# Designing a minibinder for a Nocardiaceae DUF2505 protein

The target is a DUF2505 domain-containing protein from Nocardiaceae.

Target sequence: MPRPIAHSASVPASVDKVHAALVSEQYWKDRVADIGGPGAELVSITAINGTISVVISQSIPEDELPAAVTAFKKGPLVIERSESWGPFGGNRAEGKFGATVEGAPASISGTTLLEGDATSSTLSLSGTTEVKIPLFGSKIESMISEQVLALIDNEHEYTGNWIDKNL

Starting minibinder: SPKEKIEKMAKEMQEKRVKKFIKEMEKFKEGLKDSPDYDKLKKDLDKITALPAVLNGLNVNNIKRKMLEKLQ

This is the structural model for those sequences.
């Protein structure tokens, strides 16, 4: 059964600067390198007329995982993520996000929203998570979701820091 | 050294969180062992068990990076 997931964060930057970062190829290259983790790759990126579409893969090398995990799974677990942002207008922009896990029945999808003013912005997302395993426990799903939301929160914090350095 | 303390704390955090996920997954698998589809479910469950570890590894890396940056 699909479950809702939502996140909202403030970025201490003008909304136009946040959009400029989000549709910048350099922002995504830097983000992947800085916080994507050791197995991260920028799979594709298309920036056109104030919009962007990005696909990223993330993983942790087996030798960096605790031994308790490698007893269960041989070979890499790869998370493939997509994110897109539409054009800026009216102090607002909309986007989409998604993630899948290679070979596993788990996915996330939904929409994103940027809004704000000349001093601060709000980045929000709303969507669903799904694990296609019958009667999969809600406690375990919550533990997974907590980790996902922490990654998203860090990415939004990174956006603010990137703007300070680059714009 | 402060750097070595941060690295040790990050590793301990990762290991503790991963053990917690594995414990909950083993409880869930135990409840399913008599299911007629268990062999197929176990394969999917084993792949899903690794997912929290990868997510946790990424999150612990972010925490470690922030702490090391504060040493600069």
């Amino acid at each position: 059964m699909p479950r809702p997931i939502a996140h909202s964060a403030s970025v201490p930057a003008s909304v136009d600067k946040v959009h400029a970062a989000l549709v910048s190829e350099q922002y995504w290259k830097d983000r992947v390198a800085d916080i994507g983790g050791p197995g991260a790759e920028l799979v594709s990126i298309t920036a056109i007329n104030g919009t962007i579409s990005v696909v990223i893969s993330q993983s942790i090398p087996e030798d960096e995982l605790p031994a308790a995990v490698t007893a269960f799974k041989k070979g890499p677990l790869v998370i493939e993520r997509s994110e897109s942002w539409g054009p800026f207008g009216g102090n607002r922009a909309e986007g989409k996000f998604g993630a899948t896990v290679e070979g596993a029945p788990a996915s996330i999808s939904g929409t994103t929203l940027l809004e704000g003013d000349a001093t601060s912005s709000t980045l929000s997302l709303s969507g669903t998570t799904e694990v296609k395993i019958p009667l999969f426990g809600s406690k375990i799903e919550s533990m997974i979701s907590e980790q996902v939301l922490a990654l998203i929160d860090n990415e939004h914090e990174y956006t603010g820091n990137w703007i300070d350095k680059n714009l | 050294s402060p750097k070595e303390k941060i690295e040790k704390m990050a590793k301990e955090m990762q290991e503790k969180r991963v053990k917690k996920f594995i414990k909950e997954m083993e409880k869930f698998k135990e409840g399913l062992k008599d299911s007629p589809d268990y062999d197929k479910l176990k394969k999917d469950l084993d792949k899903i068990t690794a997912l929290p570890a990868v997510l946790n590894g990424l999150n612990v890396n972010n925490i470690k990076r922030k702490m090391l940056e504060k040493l600069q």

All structures and binding effects described here are computational predictions, not measurements.

## K47F/N56S/G57D

K47F/N56S/G57D gives a predicted loss relative to the starting binder, which remains the parent sequence. Binder K47 donates a hydrogen bond to the backbone of target G103; phenylalanine lies against that loop but cannot replace the bond. Binder S56 meets target Q147, while binder D57 finds no lasting partner. The missing bond may contribute, although no swap is tested alone.

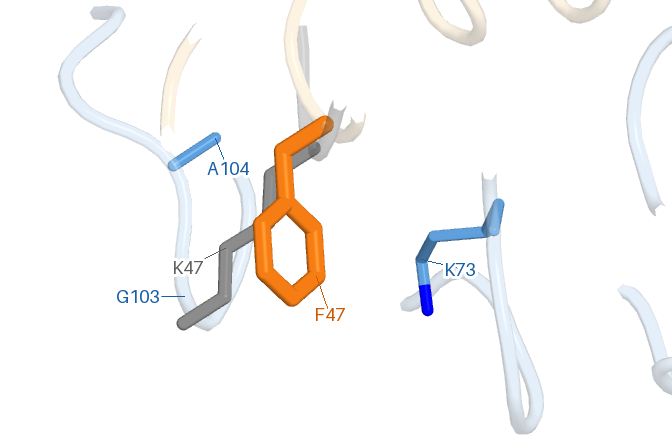
K47F beside target K73, G103 and A104, with the old side chain gray, the new one orange and target residues blue. Dashes in these pictures mark polar contacts in a single prediction; the discussion ignores those that don't recur across predictions.

## R17H/E24V/L51K/R65Y

R17H/E24V/L51K/R65Y is predicted to be severely damaging, and no reliable binding arrangement emerges. In the parent sequence, binder L51 sits against target L77, I79 and V101, a hydrophobic patch where lysine's charge would be costly to bury. E24V also removes a salt bridge to target K139. Either could matter, whereas binder R17 and R65 had only marginal contacts to lose.

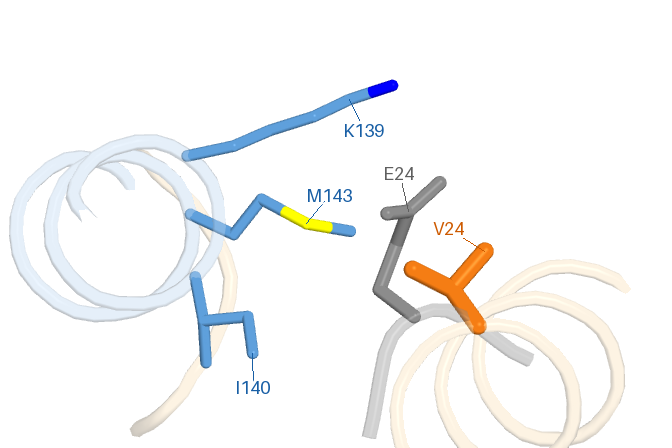
E24V overlaid on the parent's pose, near target K139, I140 and M143.

## Q14W/K47R/A50L

The modelled interface improves with Q14W/K47R/A50L, which becomes the parent sequence. On the binder's first helix, W14 extends the contact with target P66 to I60, E64 and L65. On the second, R47 hydrogen-bonds to the backbone of target K74, G75, P76 and E102, a role suited to arginine's branched donor group. Binder L50 fits against target V69, F72 and L77. Better coverage of these loops probably explains the joint gain.

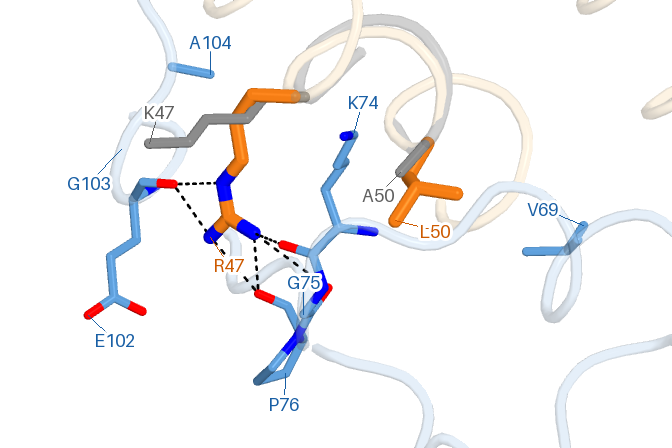
K47R and A50L with target V69, K74, G75, P76, E102, G103 and A104.

## I22V/G57A

I22V/G57A scores above the parent sequence, and both swaps are carried forward. Binder V22 gives up isoleucine's contact with target F72 and only brushes A68. Binder A57 rests against target I60, which glycine scarcely reached. Alanine also favors a helix more than glycine does, a plausible benefit that cannot be separated from the effect of I22V.

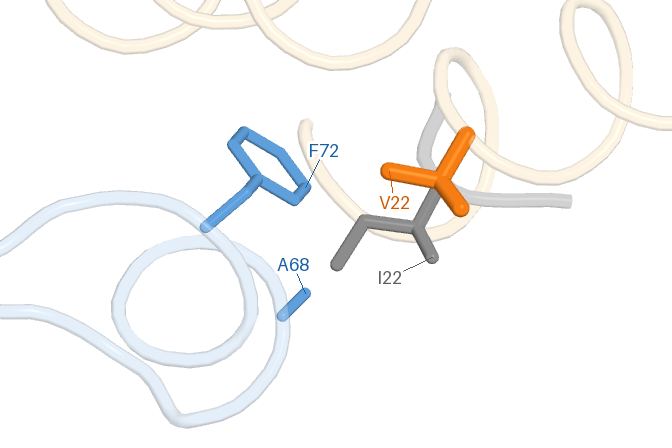
I22V near target A68 and F72.

## R17F/K20E/L41F

R17F/K20E/L41F is predicted to be neutral and is not retained. Binder F17 gains contact with target M143 and Q147, but binder E20 largely withdraws from M143. At binder position 41, phenylalanine exchanges target I133 for P134. These gains and losses may cancel, or may simply matter little.

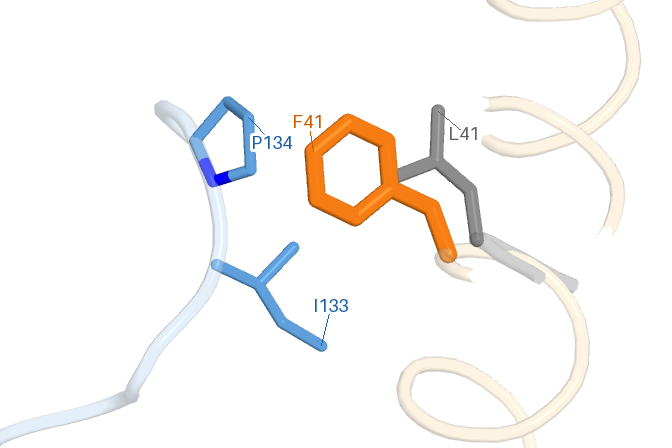
L41F alongside target I133 and P134.

## L45I/I48S/L50F/L58S

L45I/I48S/L50F/L58S brings a large predicted loss. Binder S48 leaves target P105 and L135 for I140, and binder S58 hydrogen-bonds to target Q58 but loses L151. Binder F50 no longer reaches target G103 and A104. Although binder I45 adds target F136, shrinking the side chains at 48 and 58 probably leaves hydrophobic surface poorly covered.

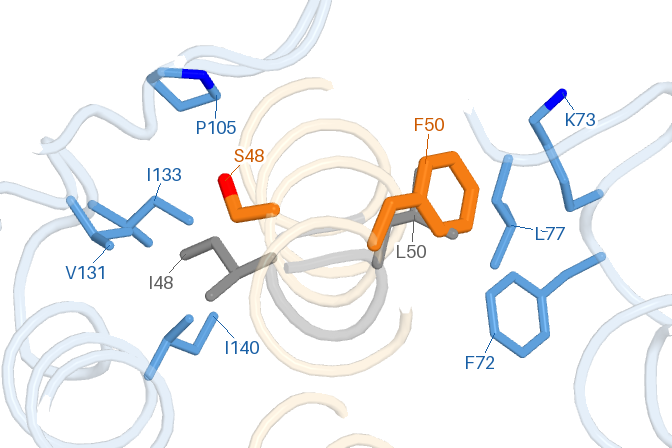
L50F and I48S with target F72, K73, L77, P105, V131, I133 and I140.

## F28Y/V54W

F28Y/V54W is predicted to be tolerated, without advantage, so the parent sequence stands. Binder Y28 adds a hydrogen bond to the backbone of target P134. Binder W54 bonds to target Q58 and reaches R81 and A99, while losing L77. Nearby binder residues lose target I60, I108 and I144, suggesting that accommodating the large ring offsets what it adds.

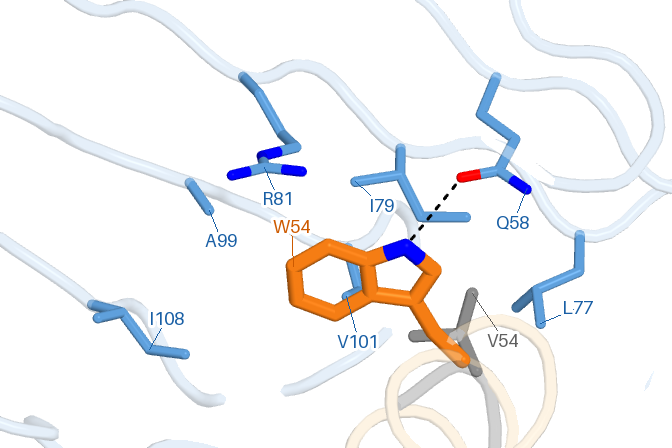
V54W among target Q58, L77, I79, R81, A99, V101 and I108.

## E15M/L50G/A53E/N56K

With E15M/L50G/A53E/N56K, the modelled interface deteriorates sharply and the binder changes position. Glycine at binder position 50 abandons leucine's contacts with target F72, K73, G103 and A104, and may also loosen the helix. Binder E53 puts a charge against hydrophobic target V69. Both are plausible liabilities, apparently not offset by binder M15 meeting target P66; binder K56 merely preserves the contact with target Q147.

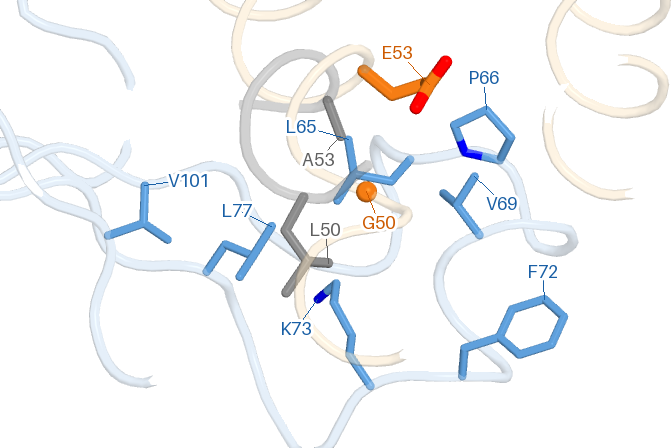
L50G and A53E with target L65, P66, V69, F72, K73, L77 and V101.

## K20F/R65Y/K66R

K20F/R65Y/K66R scores below the parent sequence. Binder F20 still touches target M143, and binder R66 preserves both the hydrogen bond to target N154 and the salt bridge to E157. The clearest change is at binder position 65, where tyrosine lies against target D34 and I35 but lacks arginine's hydrogen bond to the D34 backbone. That may underlie the decline.

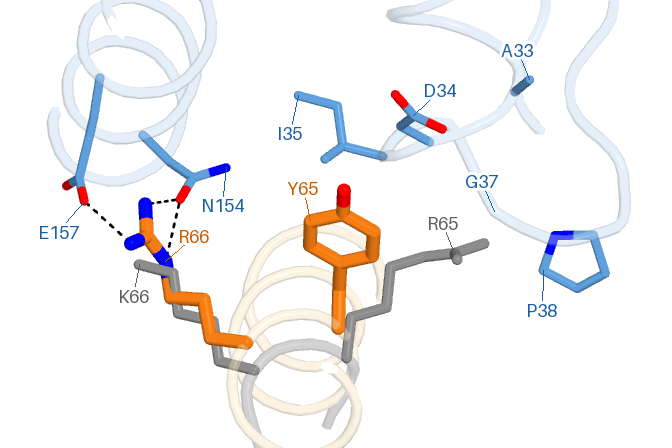
R65Y and K66R near target A33, D34, I35, G37, P38, N154 and E157.

## F21Y/R47H/N59Q

F21Y/R47H/N59Q is predicted to be strongly deleterious. Binder N59 hydrogen-bonds to target Q147 and to the backbone of Q147 and L151; glutamine, just one methylene longer, loses this whole network. Binder Y21 bonds to target Q147 but leaves I140 and I144. Since binder H47 keeps the backbone bond to target G103, the changes at 59 and 21 seem the likelier causes.

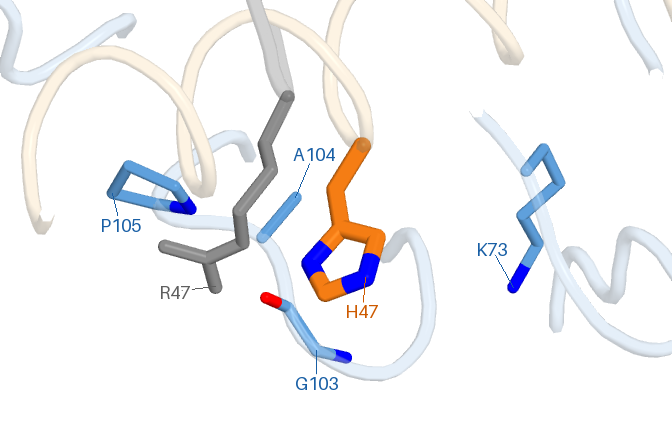
R47H beside target K73, G103, A104 and P105.

## W14Q/R17N/E24Q/D44Q

A predicted loss follows W14Q/R17N/E24Q/D44Q. Binder Q14 hydrogen-bonds to the backbone of target E64 but gives up tryptophan's contacts with I60 and L65. Binder Q24 loses target K139, N17 has no stable partner, and Q44 stays on target I133. The result is consistent with a broad ring being useful at position 14, without isolating it.

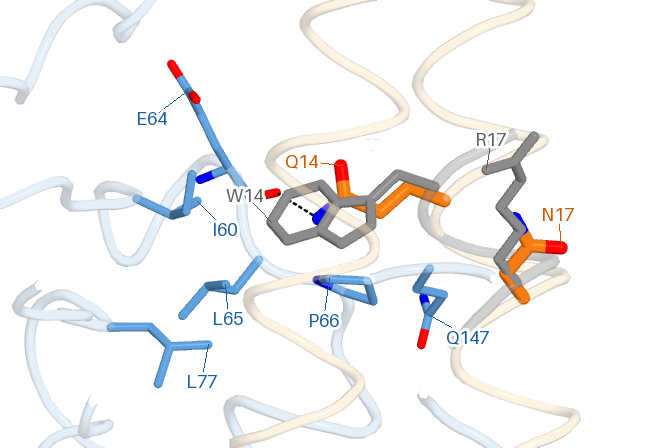
W14Q and R17N with target I60, E64, L65, P66, L77 and Q147.

## D39E/N61H

D39E/N61H scores level with the parent sequence and is set aside. Neither acidic residue at binder position 39 engages the target consistently. Binder H61 settles against target G37, which asparagine only grazed. Both positions appear peripheral to recognition.

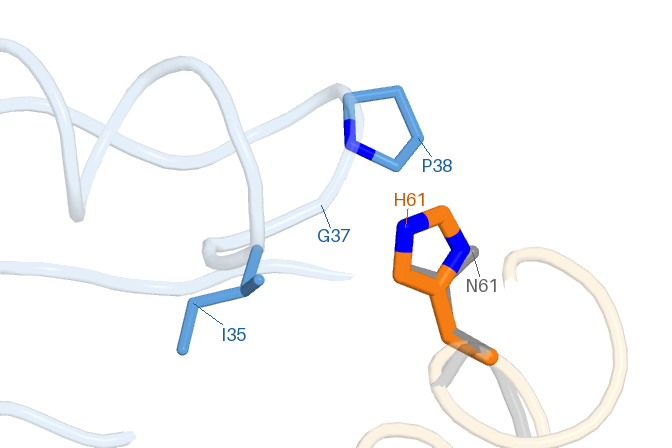
N61H near target I35, G37 and P38.

## R17D/V22L/E24D/L58Y

The modelled interface deteriorates markedly with R17D/V22L/E24D/L58Y. Binder Y58 reaches target G36, G37 and I60 and hydrogen-bonds to the S59 backbone, but leaves L151, and the binder is displaced. Binder L22 meets target A68, while the shorter D24 loses target K139 and M143, and binder D17 stays unengaged. The tyrosine's new contacts may come at the expense of the overall fit.

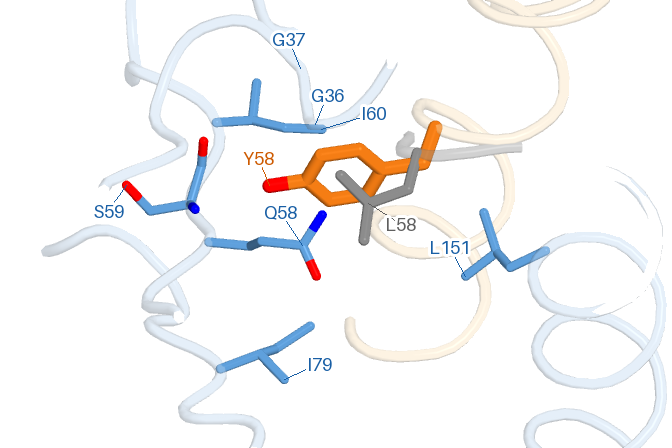
L58Y among target G36, G37, Q58, S59, I60, I79 and L151.

## E15L/R17Q/D44S/L51F

E15L/R17Q/D44S/L51F produces no clear predicted change and is not adopted. Binder F51 keeps target V101, I108 and I144 and adds A99, T100, A106 and S107, so this hydrophobic site appears to have room for a ring. Binder L15 gains target P66, but binder S44 loosens from target I133, and binder Q17 has no persistent contact. Binder F21 also loses target I140 and I144, perhaps cancelling any benefit.

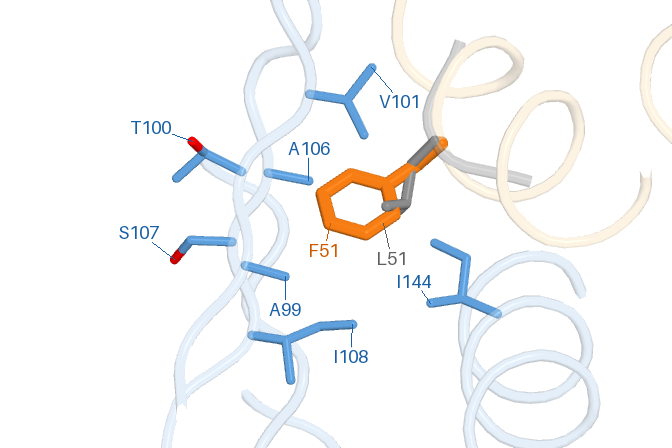
L51F with target A99, T100, V101, A106, S107, I108 and I144.

## W14F/R47M/L50W/L51M

W14F/R47M/L50W/L51M scores far below the parent sequence. Binder M47 cannot supply arginine's hydrogen bond to the target G103 backbone. Binder W50 spreads toward target L65, V69 and T70 while leaving G103 and A104. Binder F14 loses target I60 and E64, and binder M51 loses target I108. Extra hydrophobic bulk at position 50 apparently does not make up for these losses.

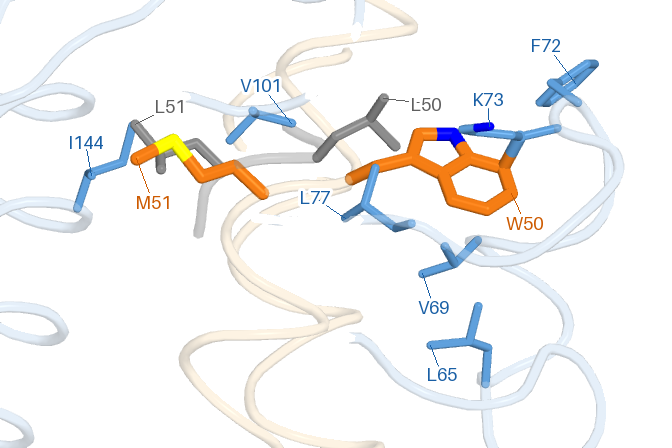
L50W and L51M with target L65, V69, F72, K73, L77, V101 and I144.

## L41Q/P52L/V54Q/L58Q

L41Q/P52L/V54Q/L58Q is predicted to be advantageous and becomes the parent sequence, with the binder seated differently. Binder Q54 hydrogen-bonds to the backbone of target Q58 and lies against S59, I60 and I79. The binder's own Q58 bonds to target Q58 and the I35 backbone while retaining L151, which serine and tyrosine both lost. Binder L52 adds target M143 to I144 and removes a proline that may have strained the helix; binder Q41 moves from target I133 to P134. The gain belongs to the combination.

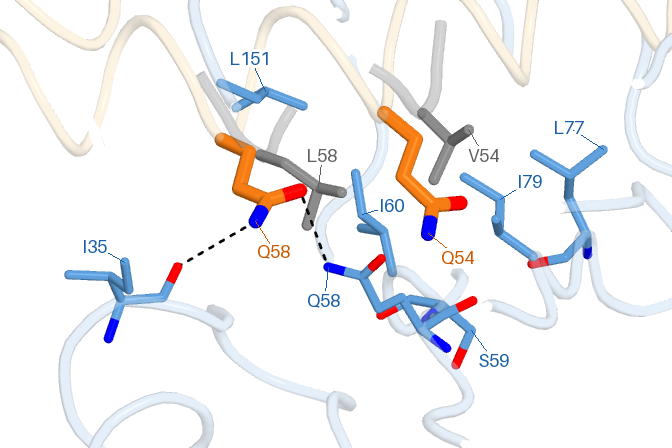
L58Q and V54Q with target I35, Q58, S59, I60, L77, I79 and L151.

## The resulting binder

The best design carries Q14W/I22V/L41Q/K47R/A50L/P52L/V54Q/G57A/L58Q. It scores far above the starting binder, and its interface is predicted with confidence.

Final sequence: SPKEKIEKMAKEMWEKRVKKFVKEMEKFKEGLKDSPDYDKQKKDLDRITLLLAQLNAQNVNNIKRKMLEKLQ

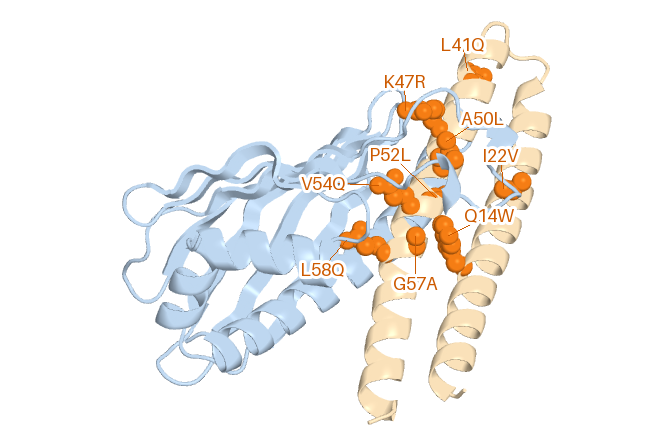
The final complex, with the target pale blue, the binder pale orange and side chains that differ from the start as orange spheres.

## What the target wants from a binder

The predictions favor a hydrophobic center on the binder's second helix, although every preference here is inferred from combined swaps. Binder I48 covers target P105, I133 and I140; L50 covers L65, V69 and L77; and L51 and L52 span L77, I79, V101, M143 and I144. Medium aliphatic side chains suit these positions, with phenylalanine tolerated at 51. On the first helix, binder W14 covers target I60 and P66, while F21, M25 and F28 line the target surface from F136 to M143.

Around this center, the models favor precisely placed hydrogen bonds, often to the target backbone. Arginine suits binder position 47, facing the loops around target G75 and E102. Glutamines at 54 and 58 combine polar bonds with hydrophobic contact, and binder N59 fits target Q147 and L151. Farther along, binder N62 pairs with target N154, R65 with the D34 backbone, and K66 with E157.

The predictions argue against charge at binder position 51, glycine or aromatic rings at 50, serine at 48, serine or tyrosine at 58, and replacing E24, R47, N59 or R65. Additional contacts alone are a poor guide, since larger side chains at 17, 51 and 54 touch more of the target in variants with no predicted gain.